# Nanobody Contacts with an ASCH Domain-Containing Protein

The target is an ASCH domain-containing protein from an unclassified Streptomyces.

Target sequence: MNSQSLYFHPDYLDAVRAGRKTTTVRFRDPVEAGPVSLVFELDEEVVLPGVVTQVTEKTVARLSDVDARADGFRDLAELHDRLRYHYPDIGPADTITVVHFRPVR

Starting nanobody, numbered sequentially along the chain: EVQLVESGGGLVQAGGSLRLSCAASGSGARLYYMRWYRQAPGKQRELVASITISGKAKYVDSVKGRFTISRDNAENTLYLQMNSLKPEDTAVYYCWDVNPFFSSQQYWGQGTQVTVSS

Predicted starting complex, target first:
């Protein structure tokens, strides 16, 4: 029960706390709605309790600038560049998940 | 897909030194969360050292002053310099990372054996 963790780059800690980063895009990484630990490794490990409120799917081709900014990127071009950097074979028909989450409290 | 490969282990006399390397390979490979663990026979795997993205290093008490963790971002490589080795340091050493961008998948290396003889 409740062993789900989402790891984030530490630069996102403030945006997550502030509610500016409200989604995380995932590829080949199943995520379930419900309780989650939001993990950031700064000088000390910071773990925020959180909840995944919704998991939706769309193709890469359907991503928008709004999706990118909710995920913490500048724009869609940056999101695409980062996806291809990590997954060089990713294409427009591939399915990604958009994970909606918030910290509790 | 990212793979972590450790190297630099071997047999060394007590008081000696070894330098372990952990290289991230694969297209787009990059180390983000960086730790060294070790596991002696019959024991649980234990954290040895960690280094943050900003370069802050932390160590378990038993290795402080003897081991130094470092990273080379240009080479996507994590290092562990081990000095003043003791027989108690004998273990398989593993590096560990997680890529936080589109997955929370944890990656472990295959391990490199360090054997310290008296």
């Amino acid at each position: 029960m409740n062993s789900q963790s989402l790891y984030f780059h530490p630069d996102y800690l403030d945006a997550v706390r502030a509610g500016r980063k409200t989604t995380t895009v995932r590829f080949r990484d199943p995520v379930e709605a419900g309780p989650v630990s939001l993990v950031f490794e700064l000088d000390e490990e910071v773990v925020l309790p959180g909840v995944v409120t919704q998991v939706t799917e769309k193709t890469v081709a359907r991503l928008s600038d709004v999706d990118a900014r909710a995920d913490g990127f500048r724009d869609l071009a940056e999101l695409h560049d980062r996806l291809r950097y990590h997954y060089p074979d990713i294409g427009p028909a591939d399915t990604i998940t958009v994970v909606h989450f918030r910290p509790v409290r | 897909e990212v793979q972590l490969v450790e190297s630099g282990g071997g047999l060394v006399q007590a008081g000696g030194s070894l330098r372990l390397s952990c290289a991230a390979s694969g297209s787009g490979a990059r180390l983000y969360y960086m730790r060294w663990y070790r596991q002696a026979p019959g024991k649980q795997r234990e954290l040895v050292a960690s280094i943050t993205i900003s370069g802050k290093a932390k160590y378990v008490d038993s290795v402080k002053g003897r081991f130094t963790i470092s990273r080379d971002n240009a080479e996507n490589t994590l290092y562990l310099q081990m000095n003043s080795l003791k027989p108690e340091d004998t273990a398989v050493y593993y590096c560990w990372d997680v890529n936080p961008f589109f997955s929370s998948q944890q990656y472990w290396g295959q391990g490199t054996q360090v054997t310290v003889s008296s």

All structures and changes in binding described here come from computation rather than measurement.

## CDR3 and its surroundings

Round 1 changes the binder from Y to W at position 33, F to G at 102 and S to R at 103. Y33 hydrogen-bonds to the backbone of target F8 and E41, F102 nestles among target V25, F73, L79, R82, L83, H86 and Y87, and S103 touches target D29. The variant is predicted to bind more loosely than the reference, the best design so far, which here is the starting nanobody. No reliable pose emerges. Glycine would leave the largely hydrophobic pocket around F102 empty, although any of the replacements could contribute.

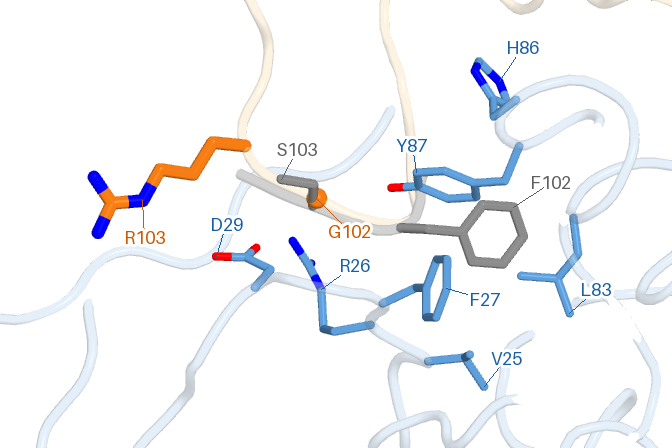
Binder F to G at 102 and S to R at 103 near target V25, D29 and Y87, with old side chains gray, new ones orange and target residues blue. Dashes in these pictures mark polar contacts in a single prediction; the text goes by what most predictions agree on, which may be fewer bonds.

Round 2 introduces S to G at position 54 and S to Y at 104. S54 grazes target D43, while S104 hydrogen-bonds with target Y7, R26 and D29. Relative to the reference, the pair makes a far poorer binder in the prediction. The pose is uncertain, perhaps because tyrosine cannot fit the serine's polar niche.

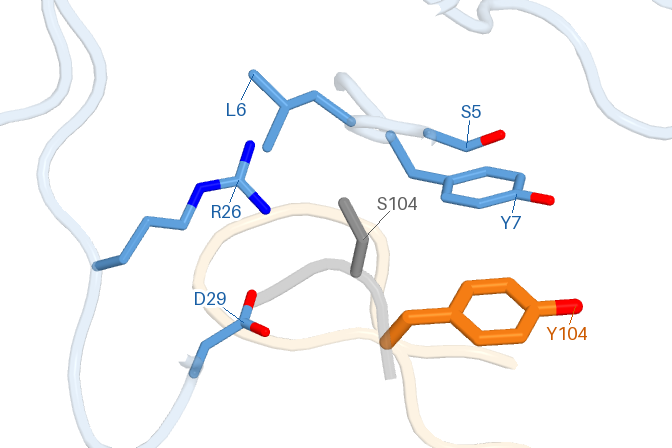
Binder S to Y at 104 beside target Y7, R26 and D29.

Round 3 combines G to M at position 28, which lightly brushes target H86, with F to I at 102, in the pocket. These replacements render the modelled binder much less sticky, and it finds no dependable placement. Isoleucine is hydrophobic, but its short, branched shape may substitute poorly for a flat ring.

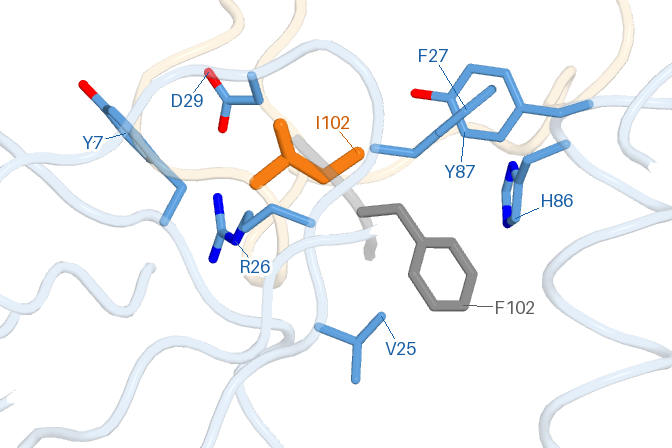
Binder F to I at 102 near target V25, F27 and Y87, with the variant laid onto the earlier pose.

Round 4 brings G to A at position 28, R to K at 35 and S to L at 103. G28 and S103 lie by target H86 and D29, and R35 forms salt bridges with target E41 and E45. Predicted binding is far looser, with no trustworthy pose. Lysine keeps the charge but may not bridge both carboxylates as arginine's broad guanidinium does.

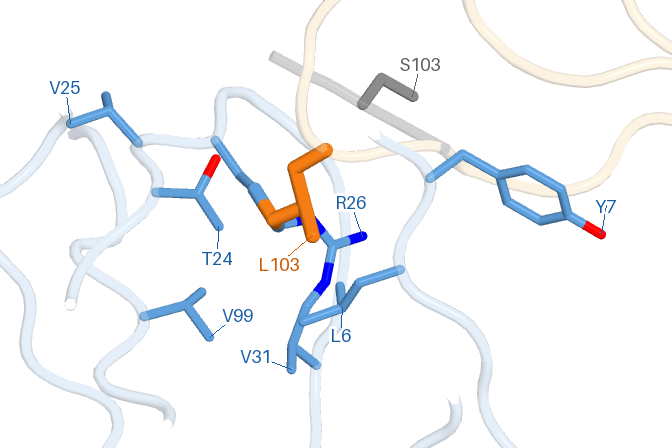
Binder S to L at 103 near target Y7, V25 and R26.

Round 5 tests W to P at position 96, F to G at 102 and S to Y at 103. W96 rests against target Y7, F102 fills the pocket, and S103 meets target D29. The computed result is a much poorer binder whose position is unresolved. Two aromatic contacts are removed, and proline may also distort the strand leading into CDR3.

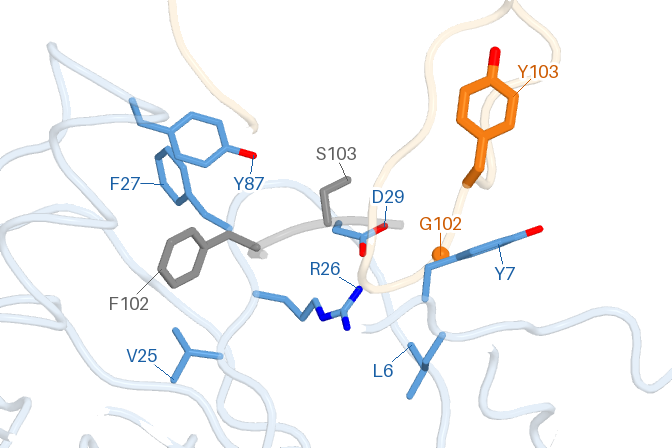
Binder F to G at 102 and S to Y at 103 near target V25, D29 and Y87, with the variant laid onto the earlier pose.

## The edges of the interface

Round 6 makes S to Q at position 27 and T to V at 52, where the old residues only skim target H86 and L42, respectively. The pair renders the binder far stickier in the prediction, and both replacements enter the reference. Q27 lies against target Y87 and D89, hydrogen-bonding to the side chain and backbone of D89, while V52 packs against target E41. Glutamine's longer reach and valine's nonpolar surface plausibly turn marginal contacts into useful ones, though their shares cannot be separated.

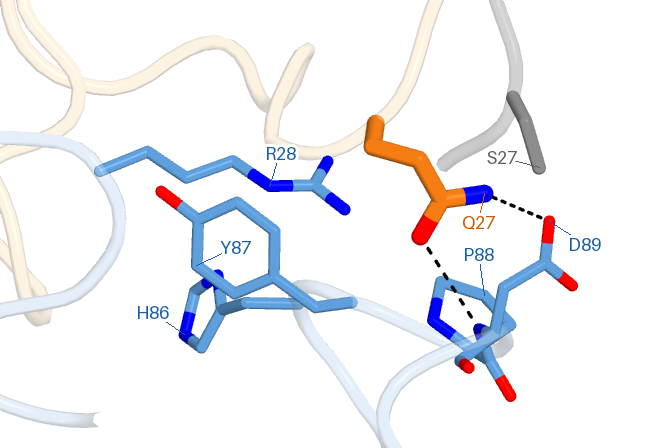
Binder S to Q at 27 near target Y87, P88 and D89, with the earlier binder laid onto the new pose.

Round 7 applies Q to S at position 27, I to R at 53 and S to N at 104. Q27 holds target D89, I53 covers target H9 and P10, and S104 bonds with target Y7, R26 and D29. The variant is expected to bind far more loosely. N104 keeps the serine's contacts, but S27 and R53 make no lasting ones, and binder G28 and R30 release target H86 and Y85. The loss therefore seems to arise in CDR1 and CDR2.

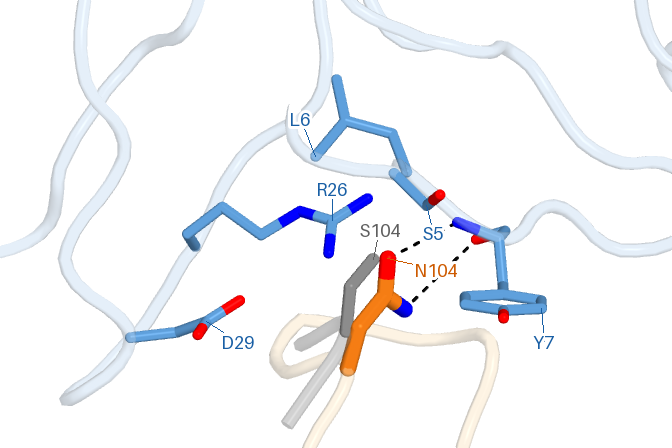
Binder S to N at 104 beside target Y7, R26 and D29.

Round 8 uses I to S at position 53 and S to D at both 103 and 104. I53 contacts target H9 and P10, and both serines sit by target R26 and D29. Relative to the reference, this makes a far poorer predicted binder, without a settled pose. The new carboxylates may repel target D29 despite the nearby arginine.

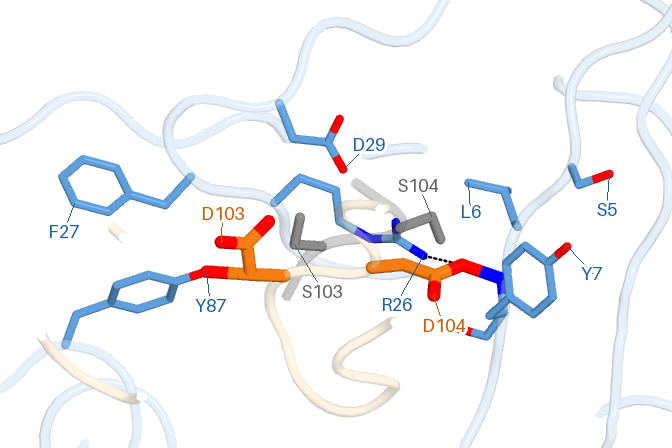
Binder S to D at 103 and 104 near target R26, F27 and D29.

## The aromatic contacts

Round 9 introduces Y to G at position 33, F to V at 101 and F to L at 102. Y33 lies on target Y7, P10 and E41, F101 on target H9, R82 and H86, and F102 in the pocket. The modelled binder becomes much less sticky and has no credible pose. Removing these rings together probably sacrifices too much packing.

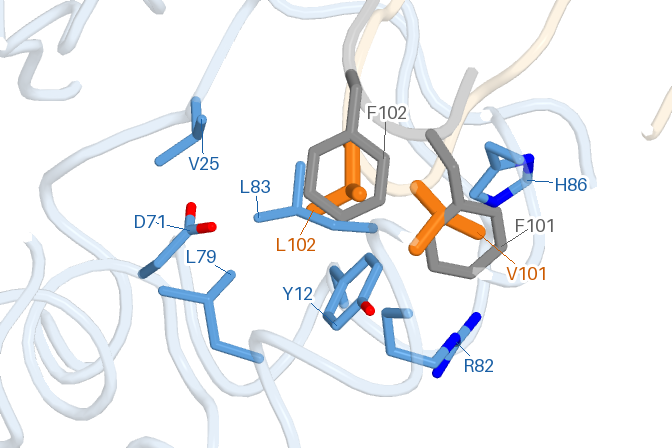
Binder F to V at 101 and F to L at 102 near target L79, R82 and H86.

Round 10 pairs Y to V at position 33 with V to A at 98, both of which touch target Y7. Computed binding is far looser, and the pose is doubtful. Smaller side chains would cover Y7 less fully, and valine cannot supply tyrosine's hydrogen bonds.

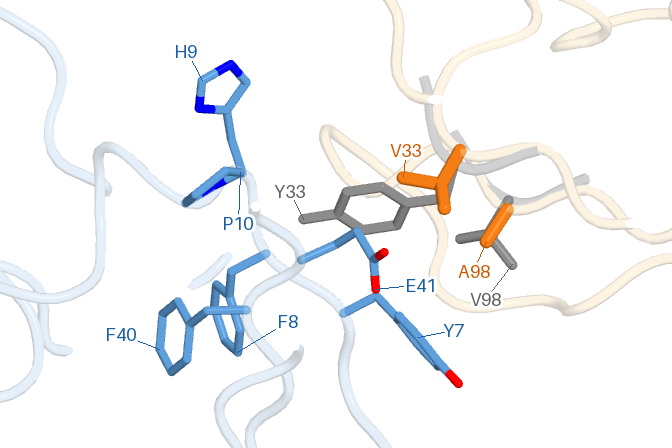
Binder Y to V at 33 and V to A at 98 near target Y7, F8 and E41.

Round 11 combines R to G at position 30, K to H at 56 and F to W at 101. R30 contacts target Y85 and H86, K56 forms a salt bridge with target D43, and F101 meets target H9, R82 and H86. The combination makes a better predicted binder and becomes the reference. G30 has no persistent contact, and H56 touches D43 without the salt bridge. W101 keeps the old ring's partners and adds target Y12 and F73, so its larger surface may outweigh those losses, although it is not tested alone. Binder Q27 and Q105 also gain contacts with target P88 and R28, respectively.

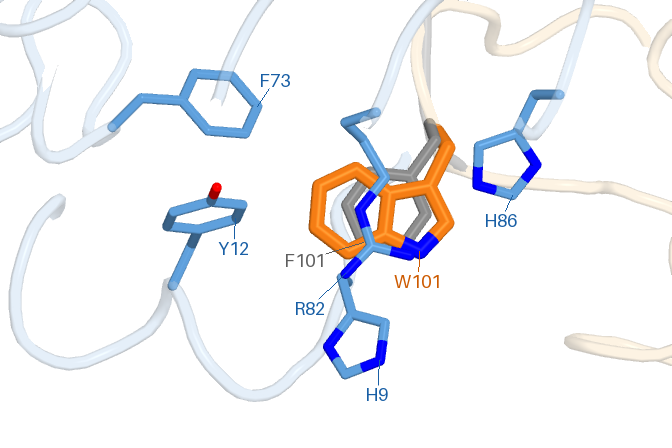
Binder F to W at 101 among target H9, Y12, F73, R82 and H86.

## The polar contacts and their neighbours

Round 12 tests R to G at position 35, the partner of target E41 and E45, and P to I at 100, which lies along target Y7, F8 and H9. Together they render the binder far less sticky in the model. I100 retains proline's contacts, but the salt bridges vanish and binder Q27 loses its bonds to target D89. Scattered new packing apparently cannot compensate, and proline's rigidity may also be missed.

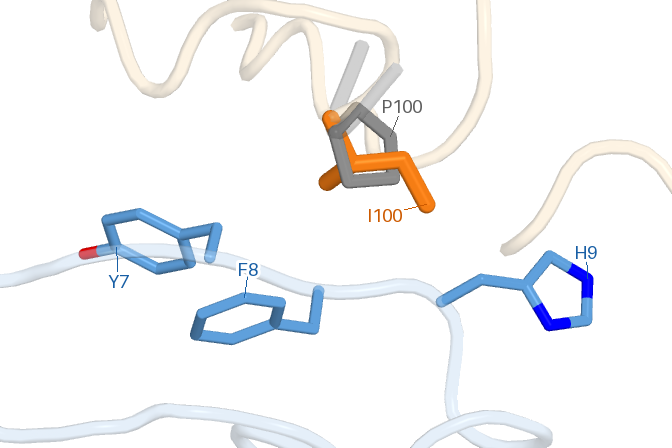
Binder P to I at 100 against target Y7, F8 and H9.

Round 13 makes W to F at position 101, whose ring reaches target Y12 and F73, and S to A at 104, which bonds with target Y7, R26 and D29. Predicted binding is far looser, with no reliable pose. Earlier references accommodate F101, which casts suspicion on the missing hydroxyl at 104.

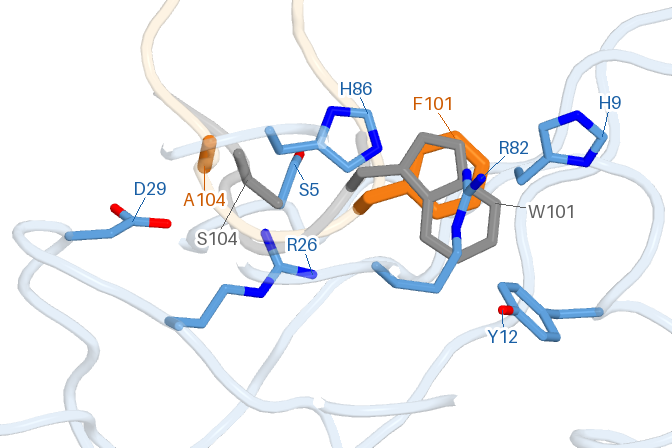
Binder W to F at 101 and S to A at 104 near target Y12, R26 and H86.

Round 14 applies Q to S at position 27 and V to T at 52. Q27 engages target Y87, P88 and D89, and V52 packs against target E41 and L42. The calculation gives a far poorer binder. S27 falls out of contact, T52 only grazes its neighbours, and binder G28 loses its backbone bond to target H86. This reversal of round 6 supports the pair's value without separating its members.

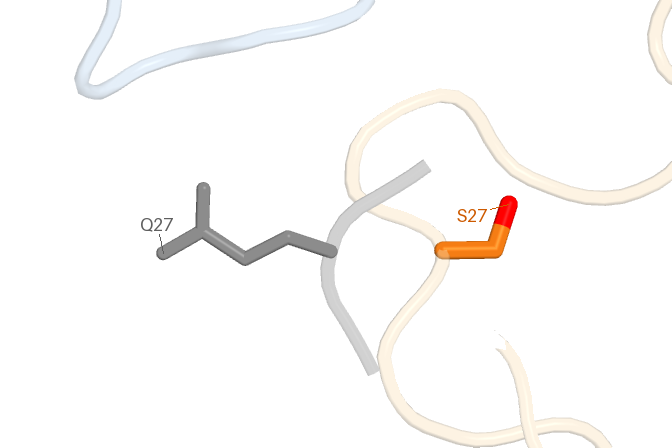
Binder Q to S at 27, with the earlier binder laid onto the new pose.

Round 15 brings Y to F at position 33 and N to G at 99. Y33 hydrogen-bonds to the backbone of target F8 and E41, and N99 to target H86. The binder is predicted to be much less sticky, and its placement is uncertain. Both replacements remove hydrogen-bonding groups, suggesting that a ring at 33 is not enough when N99 is also lost.

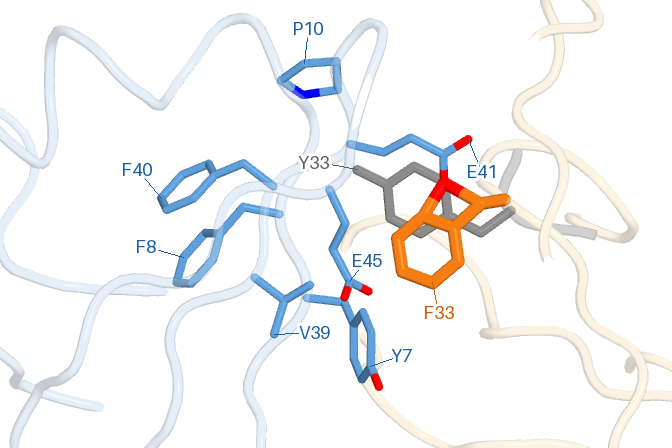
Binder Y to F at 33 near target Y7, F8 and E41.

Round 16 introduces S to Q at position 103 and S to T at 104, both beside target R26 and D29. Expected binding is far looser. Q103 trades a bond with target R26 for one to the backbone of target F27. T104 keeps its bonds to R26 and D29 but loses the one to target Y7, and binder Q27's bonds to target D89 disappear. The added bulk may shift the binder.

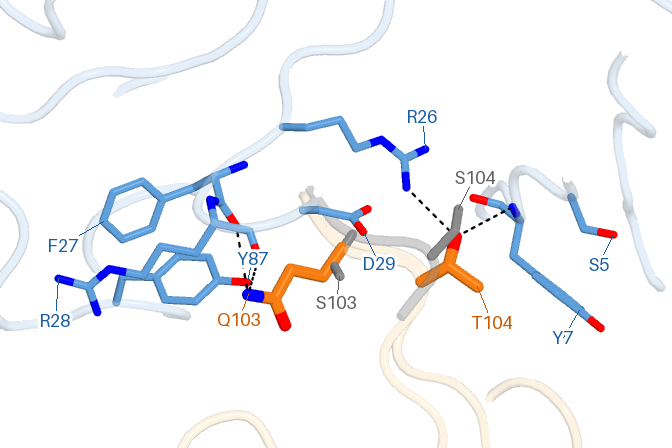
Binder S to Q at 103 and S to T at 104 near target Y7, R26 and D29.

Round 17 combines G to A at position 28, S to Y at 54 and N to M at 99. G28 and N99 hydrogen-bond to target H86, and S54 to target D43. Relative to the reference, the modelled binder is far poorer. A28 and M99 merely pack against H86, Y54 bonds to target D11 instead, and binder Q27 releases target D89. Nonpolar contact seems a weak substitute for these hydrogen bonds.

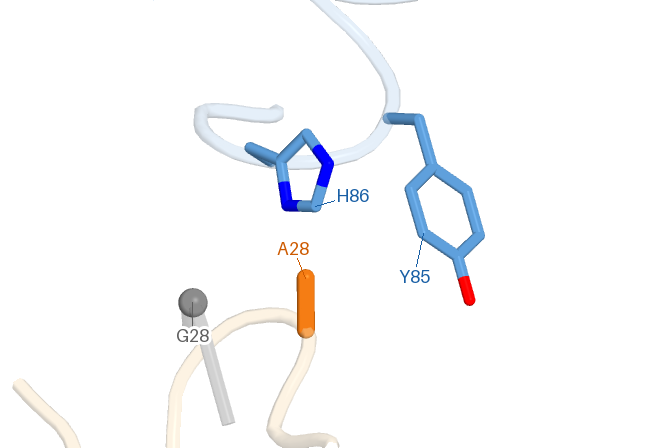
Binder G to A at 28 beside target Y85 and H86, with the earlier binder laid onto the new pose.

## What the target asks of a binder

The best design is the reference from round 11, with a confidently modelled interface and far better predicted binding than the start. It carries S to Q at position 27, R to G at 30, T to V at 52, K to H at 56 and F to W at 101.

Final nanobody: EVQLVESGGGLVQAGGSLRLSCAASGQGAGLYYMRWYRQAPGKQRELVASIVISGHAKYVDSVKGRFTISRDNAENTLYLQMNSLKPEDTAVYYCWDVNPWFSSQQYWGQGTQVTVSS

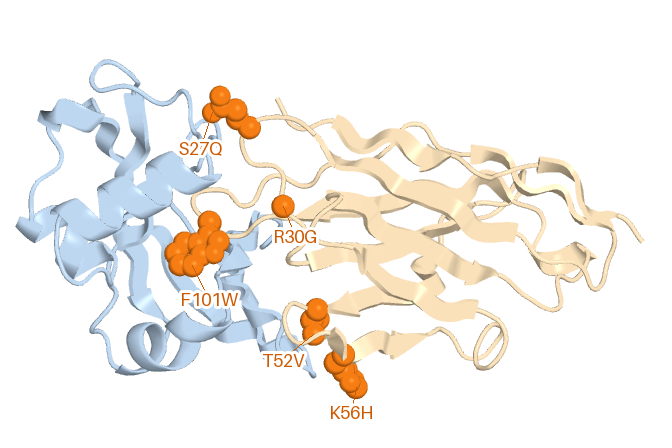
The final complex, with the target pale blue, the binder pale orange and side chains differing from the start as orange spheres.

Because replacements always come in groups, each positional preference is an inference. The predictions favor an aromatic core on the binder: F102 in the hydrophobic pocket, W101 reaching target Y12 and F73, and Y33 bonding to the target backbone. Nonpolar W96, V98, P100 and I53 cover the target's stretch from Y7 to P10, with V52 beside target E41.

Around this core, they favor well-placed polar groups: Q27 for target D89, R35 for target E41 and E45, G28's backbone and N99 for target H86, and small serines at 103 and 104 beside target R26 and D29. Positive charge at binder positions 30 and 56 appears dispensable. The predictions argue against shrinking the aromatic residues, placing bulk or negative charge beside target D29, and trading hydrogen bonds for packing alone.